# Fitting an antibody to 4-hydroxybenzoyl-CoA thioesterase

How should an antibody cover a surface where oily and charged side chains sit together? That was the problem posed by a patch of strands and loops on 4-hydroxybenzoyl-CoA thioesterase from Micrococcaceae. Its valines and prolines offered nonpolar surface to bury, but among them lay arginines and glutamates, which are costly to strip of water without a polar partner.

The target sequence: MARIVVDVPMRWGDMDAYGHINNVNSVRLMEEARVHALGVPGGTGREGVPAPATFLNDVSPSTQVLVVDHRVRYLSPLEYRNVPVRVEVWIANIKAASFDVCYEFFDPVENTLCIKASTTLAFFSTETQRLLRISSDEKRRMERFSGPPVFGERKSS

The starting antibody Fv: VH: QVQLVQSGAEVKKPGASVKVSCKASGYTFTSSFMNWVRQAPRQGLEWMGMIYPGTGYTRYAQKFKDRVTMTRDTSTSTVYMELSSLRSEDTAVYYCARLPLYPYPGDNRDYWGQGTLVTVSS VL: DIVMTQTPLSLSVTPGQPASISCRSSESVFNESGYGFLYWYLHKPGQPPQLLIYLVSNRASGVPDRFSGSGSGTDFTLKISRVEAEDVGVYYCMQGLRLPYTFGGGTKVEIK

Numbering runs sequentially along each chain rather than by an antibody scheme, and antibody residues are marked heavy or light. In each round, a script mutated the current lead, the best design so far. All structures and binding effects were computed, not measured, and may be mistaken.

## Round 1: heavy Y57H / light N31Q

Heavy Tyr57, in the CDR-H2 loop, hydrogen-bonded to target Arg81 and lay against it, Val83 and Val109. Light Asn31, in CDR-L1, only grazed target Phe106 and Asn111. Changing them to histidine and glutamine brought a large predicted loss, and the antibody could no longer be placed reliably. The smaller, more polar ring may have covered the valines poorly, though either mutation could have been responsible.

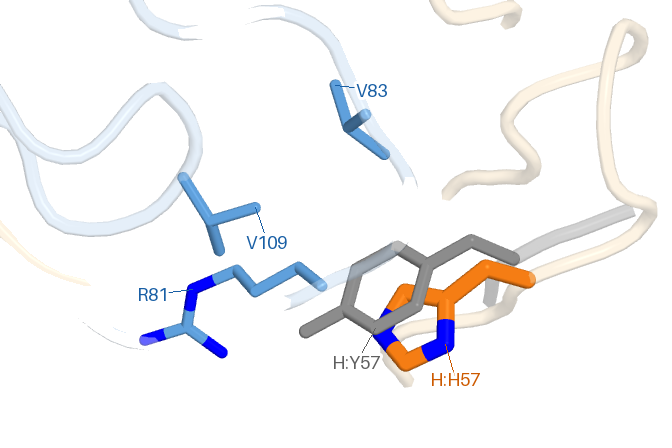
Heavy Y57H is overlaid on the earlier pose, with the old side chain gray, the new one orange, and target Arg81, Val83 and Val109 blue. In every panel, a dashed line is a polar contact in that particular model; the text follows the consensus of the predictions, so the two can differ.

## Round 2: heavy F33R/Y102T

Arginine replaced heavy Phe33, a CDR-H1 residue resting on target Val83. Threonine replaced heavy Tyr102 in CDR-H3, which touched target Val5 and Arg86 and hydrogen-bonded to Glu88. The predicted loss was large, with no dependable binding geometry. Removing both rings probably sacrificed close-fitting surface.

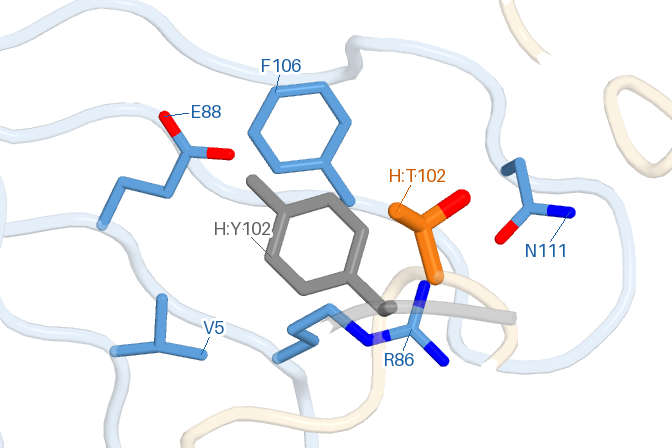
Heavy Y102T is laid onto the earlier pose near target Val5, Arg86 and Glu88.

## Round 3: heavy Y52V/Y102D

Heavy Tyr52 in CDR-H2, which covered target Val83 and Pro84, became valine, while heavy Tyr102, the partner of target Glu88, became aspartate. A large predicted loss followed, leaving the new contacts uncertain. Valine may have lacked the reach, and aspartate may have repelled Glu88.

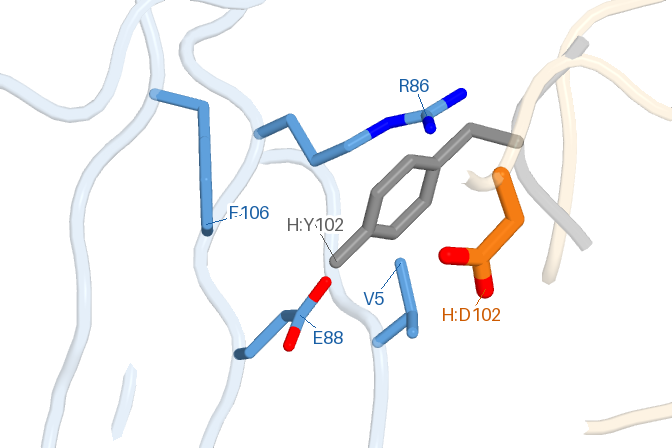
Heavy Y102D appears with target Val5, Arg86, Glu88 and Phe106.

## Round 4: light S33H

Light Ser33 in CDR-L1 hydrogen-bonded to target Glu104. Histidine here produced a predicted loss and an ill-defined complex. Its rigid ring perhaps could not aim a hydrogen bond as the small hydroxyl had.

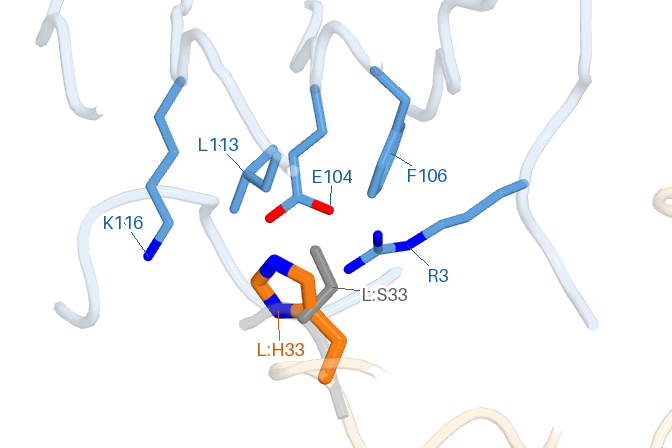
Light S33H is shown near target Glu104, Phe106 and Leu113.

## Round 5: light R98K

Light Arg98 in CDR-L3 donated a hydrogen bond to the backbone of target Glu110. Swapping in lysine left predicted binding essentially unchanged, and the current lead kept arginine. Lysine found no lasting contact, suggesting that the original bond contributed little.

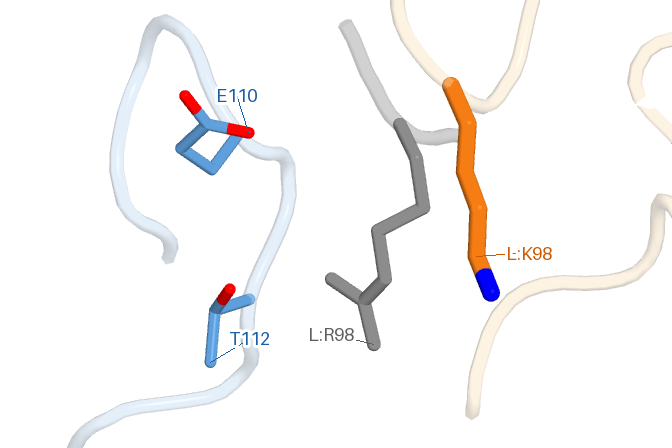
Light R98K is drawn beside target Glu110 and Thr112.

## Round 6: heavy Y102S/Y104W

Serine replaced heavy Tyr102, which lay across target Val5, Arg86 and Glu88. Tryptophan replaced its CDR-H3 neighbor heavy Tyr104, which touched target Val5 and hydrogen-bonded to Asp7 and Arg86. Together they gave a large predicted loss, without a trustworthy pose. Serine's hydroxyl probably fell short of where tyrosine held it, and tryptophan has none to offer.

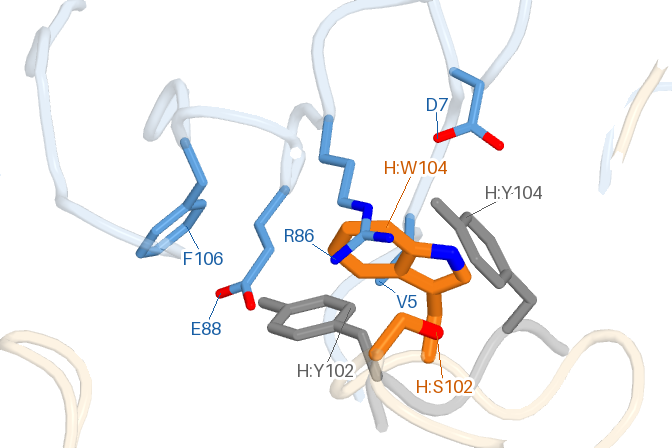
Heavy Y102S/Y104W appears with target Val5, Asp7, Arg86 and Glu88.

## Round 7: heavy L101R

Heavy Leu101 in CDR-H3 had no consistent target partner. Arginine brought neither a predicted gain nor a loss and was not kept. It hydrogen-bonded to the backbone of target Pro108, but heavy Tyr104 stopped leaning on target Asp7, so the effects may have cancelled.

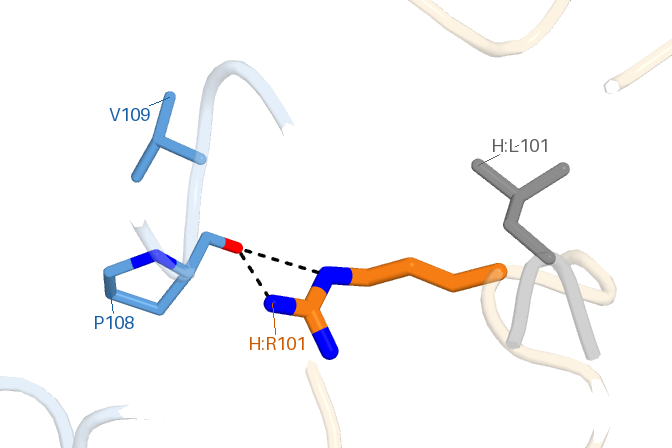
Heavy L101R is shown beside target Pro108 and Val109.

## Round 8: heavy Y104D / light Y101R

Heavy Tyr104, in contact with target Val5, Asp7 and Arg86, became aspartate. Light Tyr101 in CDR-L3, which lacked a regular target contact, became arginine. The result was a predicted loss and an uncertain placement. Aspartate may have repelled target Asp7, or arginine may have disturbed the antibody's own loops.

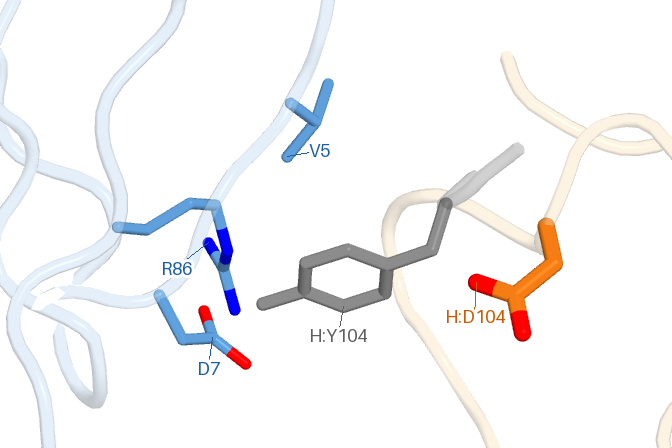
Heavy Y104D is overlaid on the earlier pose with target Val5, Asp7 and Arg86.

## Round 9: light Y35R/L97I

Light Tyr35 in CDR-L1 rested against target Glu88, and light Leu97 in CDR-L3 brushed target Glu110 and Asn111. Substituting arginine and isoleucine yielded a predicted gain, and both entered the current lead. Light Arg35 formed a salt bridge with Glu88, despite the like charge of nearby target Arg3, while isoleucine kept the same faint contacts. The salt bridge seemed the likelier explanation, but neither mutation was tested alone.

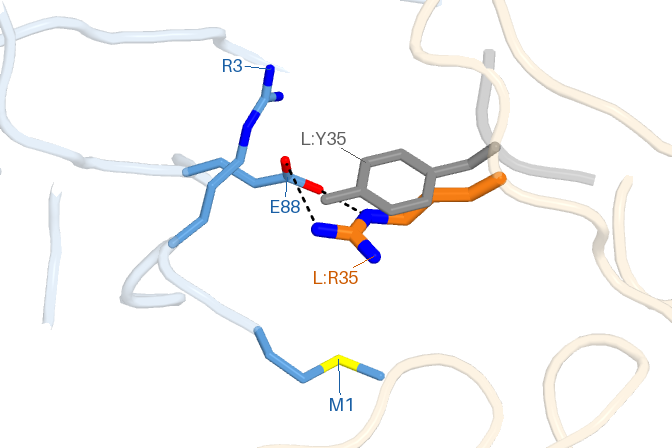
Light Y35R appears with target Met1, Arg3 and Glu88.

## Round 10: heavy T55D

Heavy Thr55 in CDR-H2 sat against target Asn82 and hydrogen-bonded to its backbone. Aspartate alone was enough for a large predicted loss, with no convincing pose. Lacking threonine's hydroxyl donor and methyl group, it may have broken that contact while partly burying a charge.

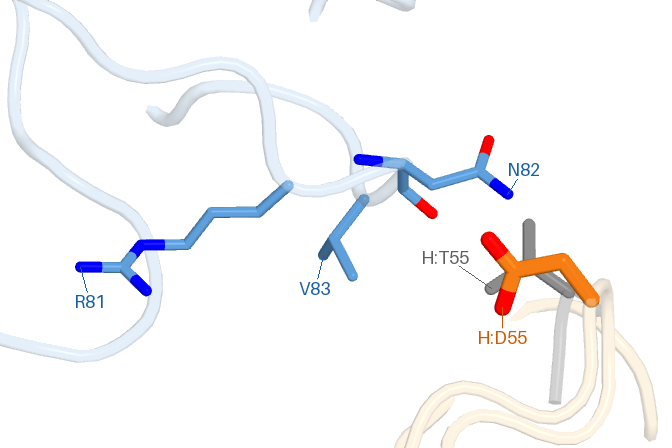
Heavy T55D is laid onto the earlier pose beside target Arg81, Asn82 and Val83.

## Round 11: light E32N

Light Glu32 in CDR-L1 lay against target Leu113 and hydrogen-bonded to its backbone. With asparagine came a predicted gain, and the mutation joined the current lead. Both contacts survived, and light Ser33 settled against Leu113 too. Meanwhile, heavy Arg59 lost touch with target Val109, and light Gly96 lost its backbone hydrogen bond to target Asn111. A shorter, neutral side chain plausibly sat more comfortably beside a nonpolar leucine.

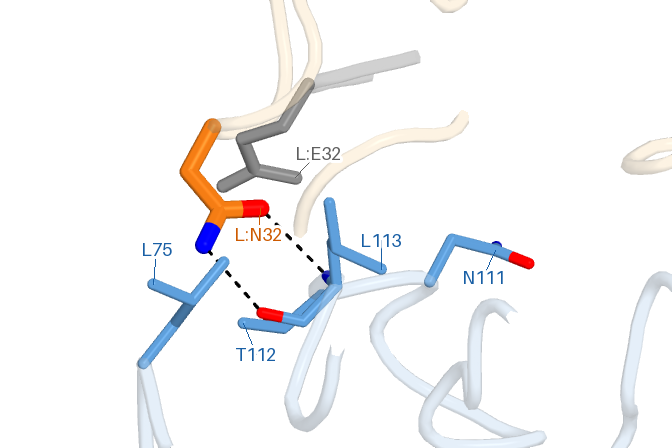
Light E32N is drawn with target Asn111, Thr112 and Leu113.

## Round 12: heavy P105Y

Heavy Pro105 in CDR-H3 nestled against target Val5. Replacing it with tyrosine led to a predicted loss. The new ring met target Pro52 instead, which apparently did not make up for the Val5 contact or for proline's stiffening of the loop.

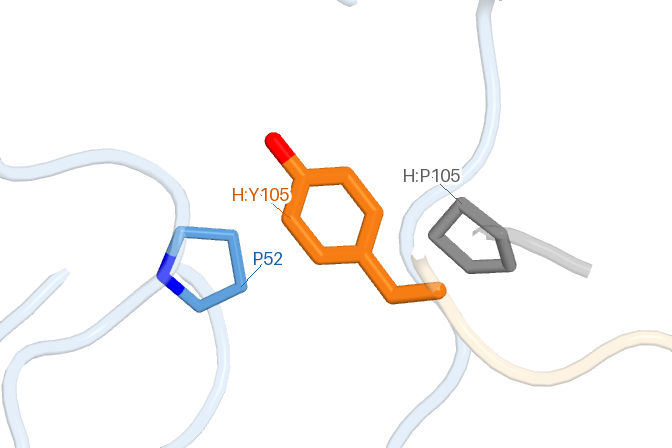
Heavy Y105 from mutation P105Y appears near target Pro52, with the old antibody laid onto the new pose.

## Round 13: heavy Y57F / light R35P

Phenylalanine replaced heavy Tyr57, the hydrogen-bond partner of target Arg81, and proline replaced light Arg35, the salt-bridge partner of target Glu88. This pair suffered a large predicted loss, and its position on the target was unresolved. Removing either polar group could have mattered, as could proline's constraint on the CDR-L1 backbone.

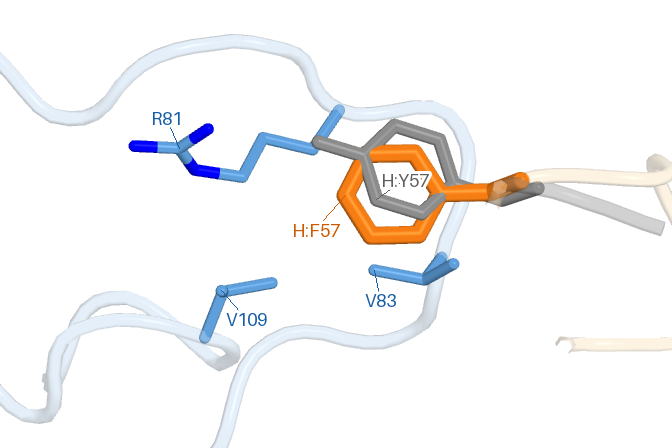
Heavy Y57F is shown with target Arg81, Val83 and Val109.

## Round 14: light G34R

Light Gly34 in CDR-L1 made no persistent target contact. Predicted binding held level with arginine, so glycine stayed. Although light Gly96 regained its bond to target Asn111, the arginine itself found no partner and probably faced solvent.

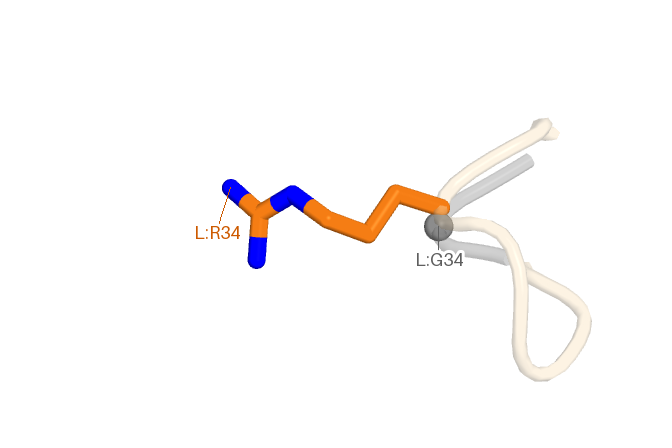
Light G34R is shown with no target residue close enough to draw.

## Round 15: light S33Q

In the current lead, light Ser33 leaned on target Leu113. Glutamine made no appreciable predicted difference and was not adopted. It hydrogen-bonded to target Glu104 and touched Phe106 and Leu113, but the cost of ordering a longer side chain may have offset those contacts.

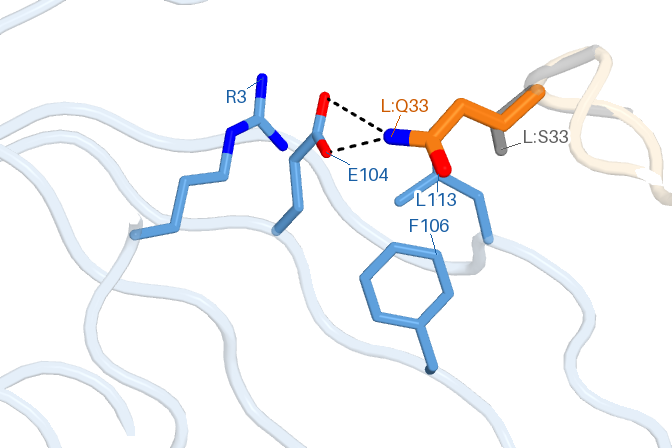
Light S33Q appears with target Glu104, Phe106 and Leu113.

## The resulting design

The best design carried light E32N/Y35R/L97I, a large predicted gain over the start, with moderate confidence in its modelled interface.

Its sequence: VH: QVQLVQSGAEVKKPGASVKVSCKASGYTFTSSFMNWVRQAPRQGLEWMGMIYPGTGYTRYAQKFKDRVTMTRDTSTSTVYMELSSLRSEDTAVYYCARLPLYPYPGDNRDYWGQGTLVTVSS VL: DIVMTQTPLSLSVTPGQPASISCRSSESVFNNSGRGFLYWYLHKPGQPPQLLIYLVSNRASGVPDRFSGSGSGTDFTLKISRVEAEDVGVYYCMQGIRLPYTFGGGTKVEIK

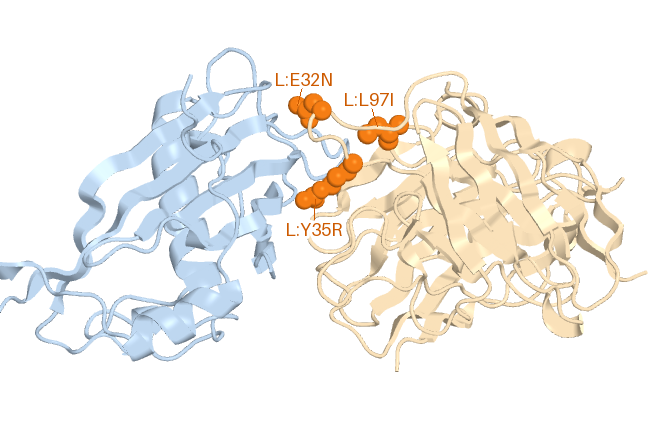
The whole final complex shows the target in pale blue and the antibody in pale orange, with mutated side chains as orange spheres.

## What this target wants

On the heavy chain, the predictions favored keeping aromatic Phe33, Tyr52 and Tyr57 around target Val83, and Tyr102 against target Arg86 and Glu88. Those rings were only changed in paired mutations, so their individual worth remained uncertain. Single mutations supported heavy Thr55 over aspartate at target Asn82, and compact heavy Pro105 over tyrosine at target Val5.

On the light chain, they favored neutral Asn32 at the backbone of target Leu113 and positive Arg35, tested together with Ile97, opposite target Glu88. Light Phe37 and Leu99, never varied, covered target Asn111 and Val109. Light position 33 accepted serine or glutamine, but histidine fared worse.

The predictions argued against shrinking the heavy-chain rings or putting aspartate at the contact positions tried. Extra hydrogen bonds alone did not guarantee a predicted gain.